A tryptophan on a β-strand of signal peptidase I from Actinoplanes marks a site where hydrophobic side chains lie among numerous arginines. The binder set against it is a 63-residue minibinder. All structures and effects on binding described here come from calculation rather than experiment.

Target sequence: MSWSASTAPPVDSRGRRVPAVLRECWAAIFRRRWVAVVDGRSMEPTLSEGDRLLIRRCAPAGVRRGDIVVAREPLSTLPGRLVVKRAVAVPGDPVPPRLGLAGDVVPEGALVVLGDNPDQSRDSRDFGYLPASHLLGVAVRTLIT

Starting binder sequence: EPRLFDIELYIKLDDDGYYPATIEDLDTGEEFKVKAYFDEDNNLVVFHEGKEYRFPLEYEEEE

Structure prediction before any mutation:
């Protein structure tokens, strides 16, 4: 049952050792929950820079209206750029007014996301629907140190 | 049994296009500073000492 037959390259092409912890990647599992440290002001006053969020990786259907989500930014020229926003509408919800979005109802595979701080947020006001394929997870709670 | 790790990632790209992150080995409590990103398929990609390690996305169902 080992995937490792194809992944047993813990030693690169020049024979250099890799850290032991990463050499066990074929048996390693990252928990489906992970911690994101907020950067930026788009979710003020709800979230401040440096806040630690516990993120649950979930399928798009698991997003509820009002959830805070982490996603890959649409239309970004920077690969891997992430955003933290509020899902203000999910599939089946009425499309919020004044966003310039097509249709009256949020379609399957799409979310409407807004930052809680409109003056500092690039969100669905700017890029329209967030494709559900860009979703990485939902915030379960803020972690208190 | 699979070995569990946590990751804490700072949501601001560095100059090389990665997120600064810390992984924790949950058996030992040892922490490793790494760089990470999420690829087009939402895999977690961890960069450490010149190598990339790719972890498939898994979902946790709400209870």
């Amino acid at each position: 049952m080992s995937w490792s037959a194809s992944t047993a390259p813990p030693v690169d092409s020049r024979g250099r050792r890799v850290p032991a912890v990463l050499r066990e990647c074929w048996a390693a599992i990252f928990r489906r929950r992970w911690v994101a440290v907020v950067d930026g002001r788009s979710m003020e006053p709800t979230l401040s820079e440096g806040d630690r969020l516990l993120i649950r990786r979930c399928a798009p259907a698991g997003v509820r209206r009002g959830d805070i989500v982490v996603a890959r930014e649409p239309l970004s020229t920077l690969p891997g750029r992430l955003v933290v926003k509020r899902a203000v509408a999910v599939p089946g919800d009425p499309v919020p007014p004044r966003l310039g979005l097509a249709g009256d109802v949020v379609p399957e595979g799409a979310l409407v996301v807004l930052g809680d701080n409109p003056d500092q947020s690039r969100d669905s006001r700017d890029f329209g629907y967030l494709p559900a394929s860009h979703l990485l997870g939902v915030a379960v709670r803020t972690l208190i140190t | 049994e699979p070995r569990l790790f946590d990751i804490e990632l700072y949501i601001k790209l560095d100059d090389d296009g990665y997120y600064p992150a810390t992984i924790e080995d949950l058996d030992t409590g040892e922490e490793f500073k790494v760089k990470a990103y999420f690829d087009e398929d939402n895999n977690l990609v961890v960069f450490h000492e010149g190598k990339e390690y790719r972890f498939p996305l898994e979902y946790e169902e709400e209870e």

Binder strand 1 pairs with the target backbone at I29, R31, V35 and V37. Hydrophobic binder side chains meet target F30 and the tryptophan, W34, while the acidic C-terminal tail lies along target arginines. Mutations always refer to the binder and are made on the incumbent, the best design so far.

L4A+Y10F+L44W is a poorer predicted binder than the starting design. Originally, L4 on strand 1 touches target I29, loop residue Y10 lies against target V37 and D39, and L44 on strand 4 meets target F30. The mutant cannot be placed reliably, so lost hydrophobic surface, the missing hydroxyl and added bulk all remain possible causes.

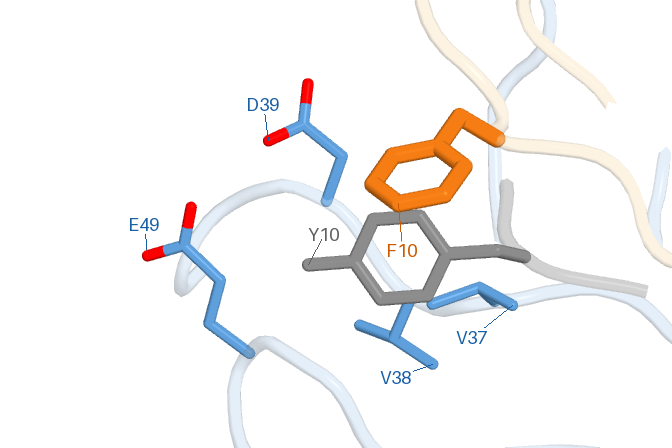
Y10F near target V37 and D39, with the old side chain gray, the new one orange and target residues blue. The close-ups each come from a single predicted structure, whose polar contacts are dashed; only those that persist from model to model count as bonds in the text.

I11K+L13W+E49I leaves computed binding about level and is not retained. Among these loop positions, residue 11 exchanges contact with target A36 and L82 and a backbone bond to V37 for contact with target D39 and a salt bridge to target E49. W13 loses the leucine's hold on target L78 and R81, while binder I49 reaches target D12. Gains and losses may cancel.

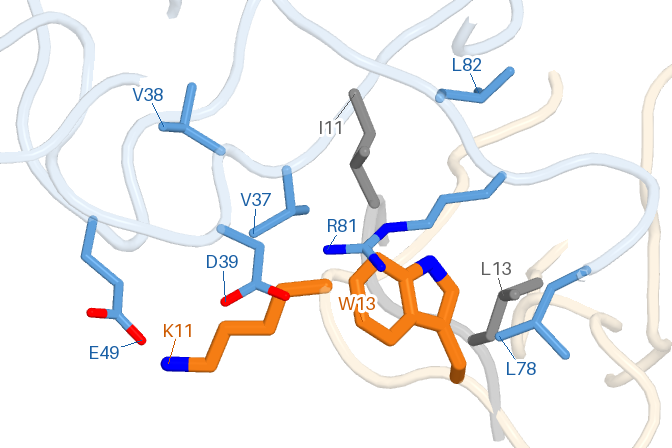
I11K and L13W with target D39, E49, L78, R81 and L82.

The calculation disfavors E40D+N42S+Y53W. In the incumbent, the loop backbone at E40 bonds to target R72, N42 on strand 4 hydrogen-bonds to target R72, S133 and L135, and Y53 on strand 5 touches target L22. Serine may be too short to maintain the asparagine's network, although no dependable pose is available to check this.

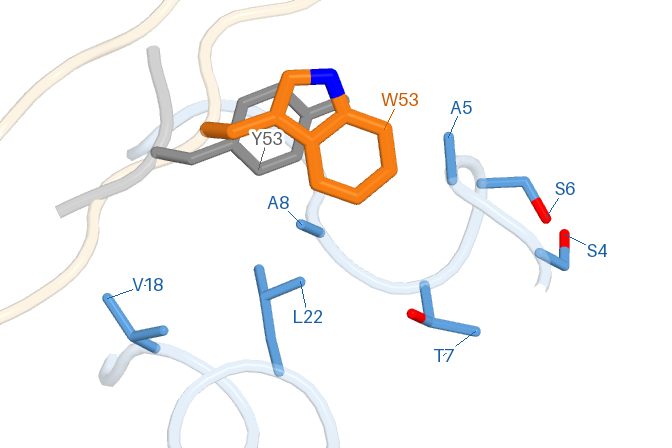
Y53W near target V18 and L22.

Computed binding goes down with D6S+I7L+I23N. On strand 1, D6 normally forms a salt bridge with target R31, and I7 joins I23 of strand 2 against target F30. The mutant's placement is uncertain, but removing a charge partner and putting an amide beside an aromatic ring are both plausible costs.

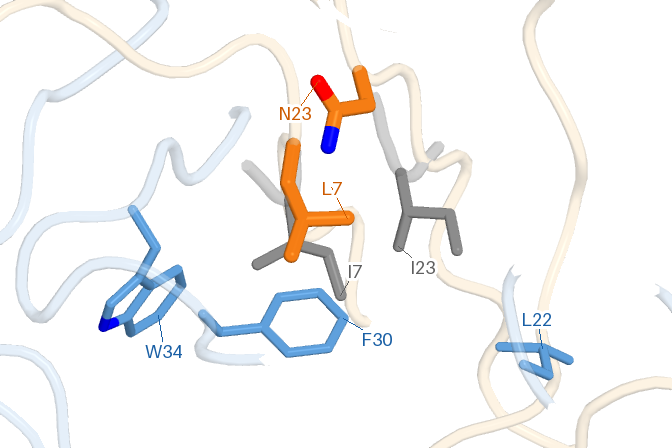
I7L and I23N laid onto the earlier design's pose, near target F30 and W34.

F38D alone gives a poorer predicted binder. The phenylalanine, on strand 3, rests against target W34, L82 and L136, and without it no reliable complex emerges. A carboxylate is costly to strip of water and probably cannot replace a ring in this nonpolar patch. The starting design remains the incumbent.

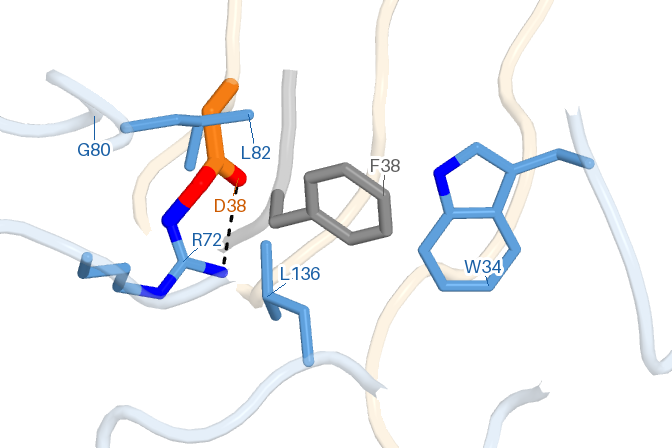
F38D among target W34, L82 and L136.

With I11L+D16G+E60D, computed binding goes up sharply, and this design becomes the incumbent. All three positions are in loops. L11 keeps the backbone bond to target V37 and touches target A36 and V37 in place of A36 and L82. D60 preserves the salt bridge to target R33 and the backbone bond to R57, and residue 16 has no lasting target contact in either form. These modest changes do not explain so large a gain.

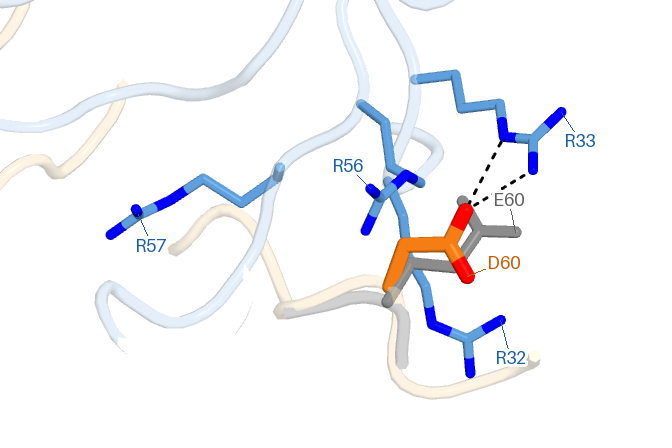
E60D with target R32, R33, R56 and R57.

P56N is disfavored by the calculation and is dropped. The loop proline has no stable target contact, and the asparagine only grazes target I29 and F30. Elsewhere, binder D60 gains a salt bridge to target R32, but backbone hydrogen bonds from binder R3 to target A27 and binder Y59 to target R32 disappear, suggesting an indirect effect through loop conformation.

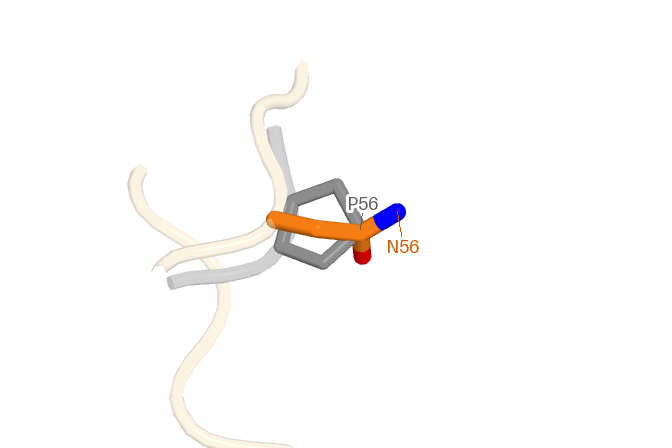
P56N, with no target residue near enough to be drawn.

L4I+F5H+I23M is a much poorer predicted binder. On strand 1, I4 loses target I29, and H5 only brushes target V21 and C25, whereas F5 lies against target V21, A28 and F30 and pairs with the target backbone. Residue 23 moves from target F30 to C25. The binder shifts and its R3 also loses backbone pairing, suggesting that hydrophobic packing holds this end of the strand in register.

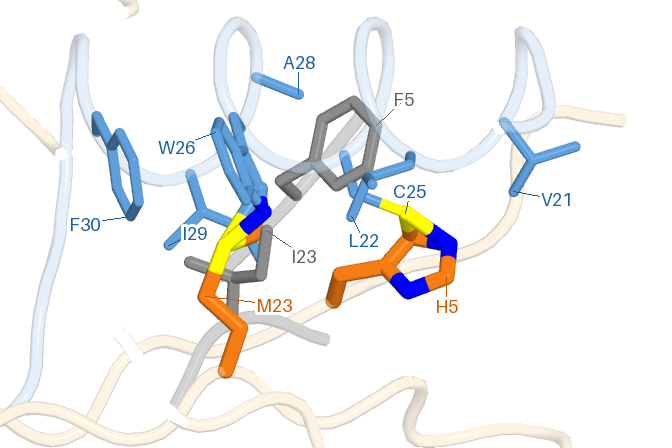
F5H and I23M near target V21, C25, A28 and F30.

The calculation strongly disfavors P2V+E8D+E62M. In the incumbent, P2 near the N-terminus touches target I29, and tail residue E62 has no steady partner. E8 on strand 1 lies across target V35 and V37 and forms a salt bridge with R52. The shorter aspartate may fail to reach that arginine, but the mutant has no trustworthy pose and the mutation is not tested alone.

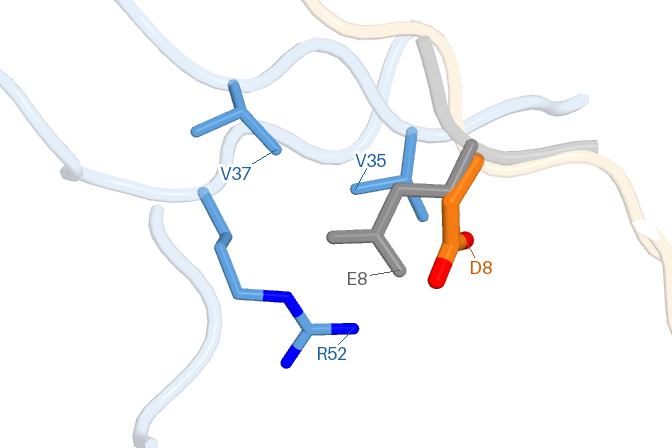
E8D laid onto the earlier design's pose, with target V35, V37 and R52.

Y10K+L11W+L44H sends computed binding steeply down. The mutations replace Y10, which hydrogen-bonds to target D39, L11, which fits against target A36 and V37, and L44, which meets target F30. No reliable complex is obtained; crowding at position 11 or added polarity at 44 could contribute.

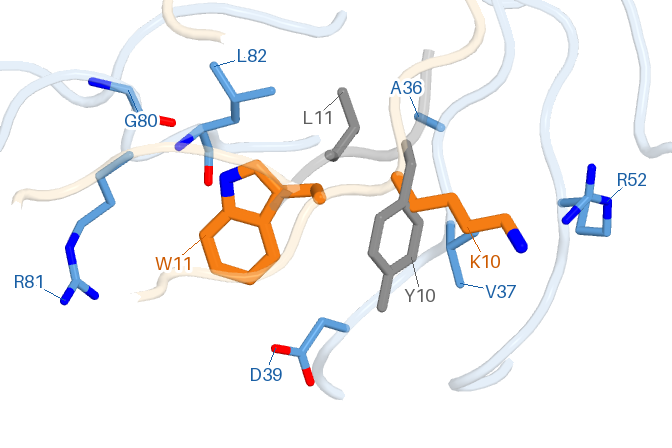
L11W and Y10K near target A36, V37, D39 and L82.

L9F+L11R+L57V is also a far poorer predicted binder. Incumbent L9, on strand 1, touches target W34 while its backbone pairs with V35 and V37, and loop residue L57 meets target F30 and R57. A larger ring and a nearby charge may disturb the strand pairing, though the mutant's position is too uncertain to tell.

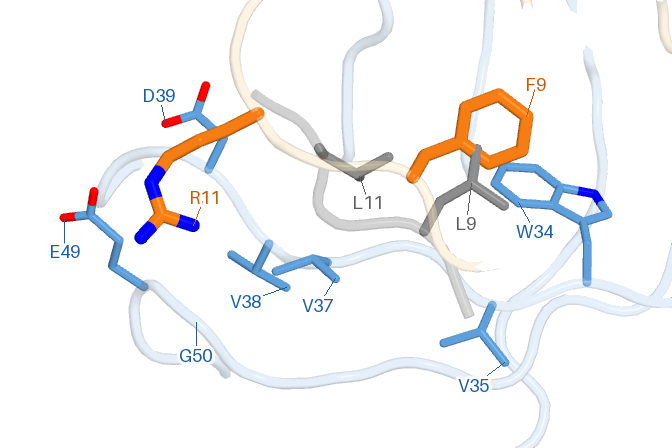
L11R and L9F with target W34, V35, V37 and D39.

E63R is favored by the calculation and joins the incumbent. The terminal glutamate has no persistent contact, whereas the arginine hydrogen-bonds to the backbone of target G62 and lies against R64. These contacts apparently outweigh both the nearby positive charges of target R56 and R64 and the lost contact between binder K51 and target D12.

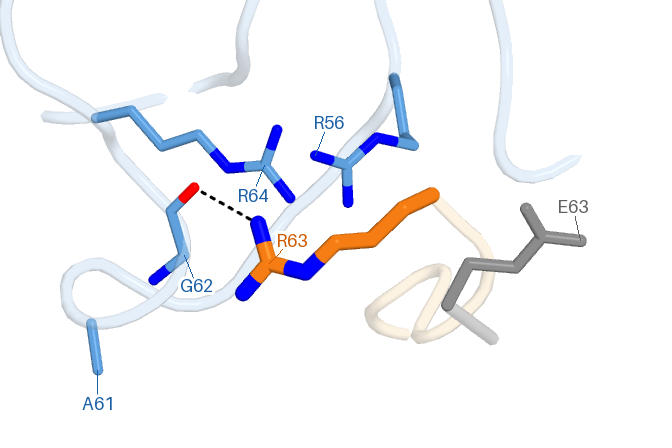
E63R beside target R56, G62 and R64.

L13M+L26V+L57H yields a better predicted binder, and all three loop mutations are carried forward. Residue 13 moves from target R81 to G80, residue 26 stays against target R31, and H57 adds a hydrogen bond to its contact with target R57. That bond, impossible for a leucine side chain, may help, but so may new contacts of binder L4 with target R31 and binder Y10 with target D39.

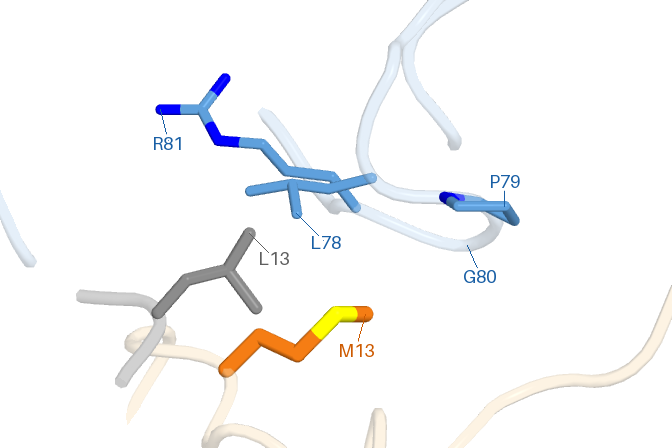
L13M beside target L78, P79, G80 and R81.

Computed binding goes down with F55V, leaving the incumbent unchanged. The loop phenylalanine spans target A28 and F30, while valine reaches only F30. In this pose, the smaller side chain probably covers too little hydrophobic surface.

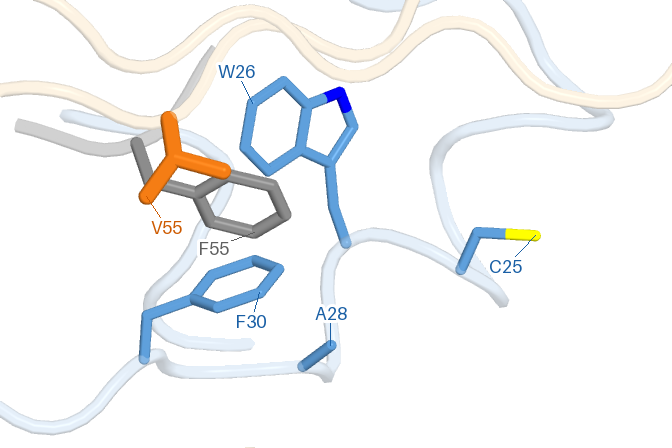
F55V near target A28 and F30.

L9Y+F38Y+E40N is strongly disfavored by the calculation. Y9 and N40 preserve their predecessors' contacts, but Y38 loses target W34 while keeping L82 and L136. Binder Y10 also parts from target D39. Added hydroxyls may be poorly accommodated around the tryptophan, although neither tyrosine is tested separately.

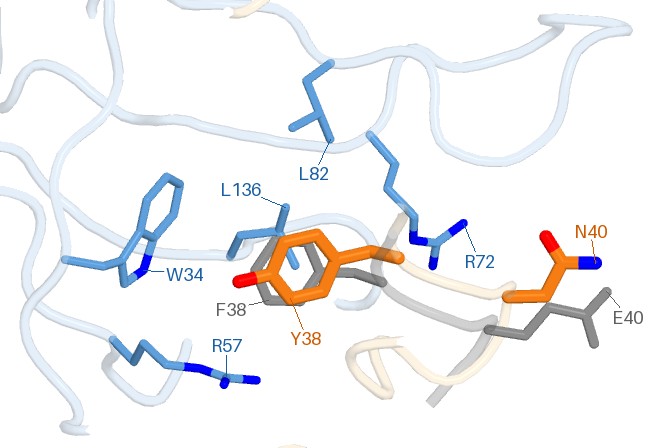
F38Y and E40N with target W34, R72, L82 and L136.

I7V+F55V+P56N is a better predicted binder and becomes the incumbent, even though F55V and P56N are each disfavored alone in earlier designs. The binder shifts: V7 keeps target F30 and the backbone bond to V35, V55 meets target F30 and R32, and N56 now touches target R57 and forms a backbone hydrogen bond with it. Binder L11 gains target W34 but loses its backbone bond to V37. Smaller side chains around F30 may together allow a seating in which the asparagine becomes useful.

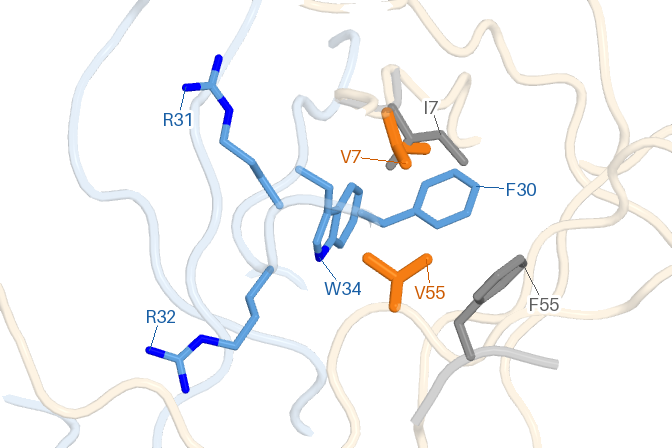
F55V and I7V near target F30, R32 and W34, with the old binder laid onto the new pose.

For P2K+N42L+R63K, computed binding falls sharply. L42 gains a backbone bond to target R57 and touches R72, H134 and L136, but lacks the asparagine's hydrogen bonds to target R72 and S133. K63 loses the arginine's contacts with target G62 and R64. Residue 2 moves from target I29 to F30, and the pairing of binder R3 slips from target A27 and I29 to A28 and F30. Both the lost polar anchors and the altered register may matter.

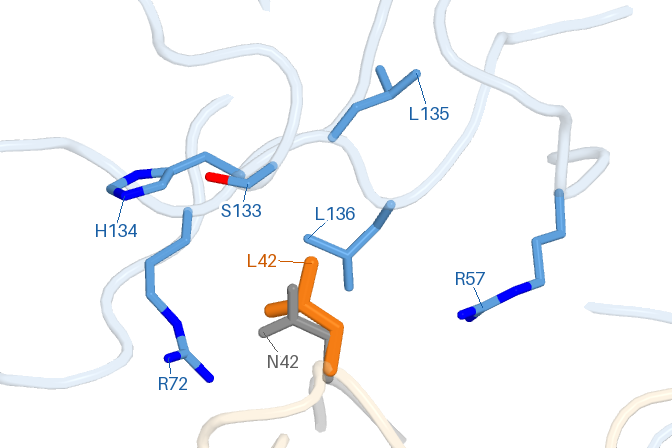
N42L among target R57, R72, S133, H134 and L136.

Y53V makes a much poorer predicted binder and is discarded. In the incumbent, this strand 5 tyrosine covers target A28 and F30; valine instead touches target W26. As the binder shifts, its L11 leaves target W34, though it regains the V37 bond, and its F38 loses a backbone bond to target R72. The ring thus appears to steady the wider interface.

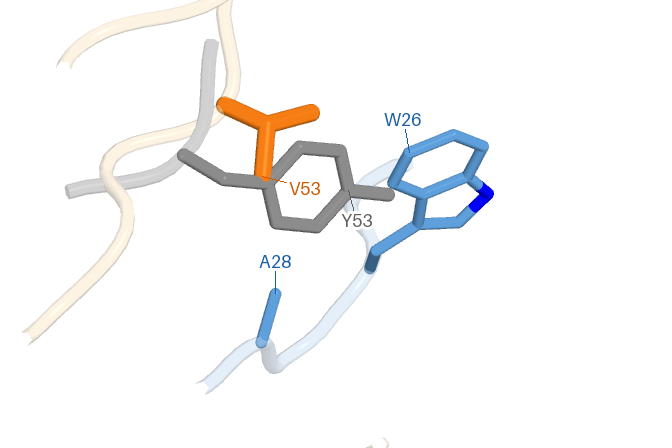
Y53V near target W26 and A28, with the old binder laid onto the new pose.

The best design overall is I7V+I11L+L13M+D16G+L26V+F55V+P56N+L57H+E60D+E63R, a far better predicted binder than the start, with a confidently modelled interface.

Final binder sequence: EPRLFDVELYLKMDDGGYYPATIEDVDTGEEFKVKAYFDEDNNLVVFHEGKEYRVNHEYDEER

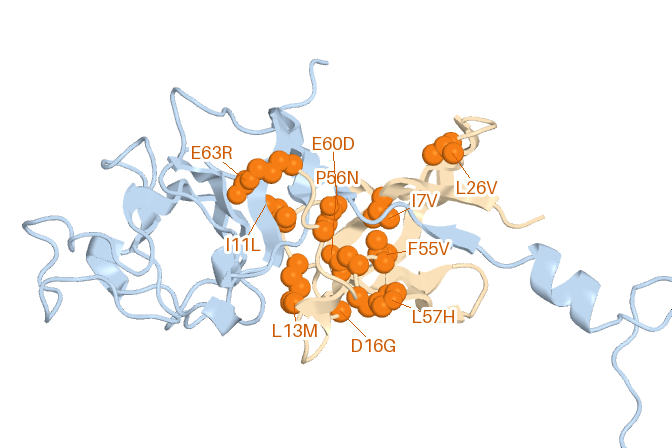
The whole final complex, with the target pale blue, the binder pale orange and side chains that differ from the start as orange spheres.

The predictions favor a binder whose strand 1 pairs with the target backbone through positions 3, 5, 7 and 9, with acidic D6 and E8 meeting target R31 and R52. Target F30 is best covered by aromatic F5 and Y53 alongside aliphatic residues at 7, 23 and 46; valine at 55 is favored only in combination with V7 and N56. The patch around target W34 suits nonpolar L9, L11, F38 and L44. At the edges, the predictions favor polar anchors: N42 for target R72 and S133, N56 for target R57, E58 and D60 for target R32 and R33, and R63 for target G62.

The clearest things to avoid are a carboxylate at binder position 38 and a small side chain at 53. Combined mutations also argue, less directly, against added polarity facing target F30 or W34, a shorter acid at binder position 8, and loss of the amide at 42.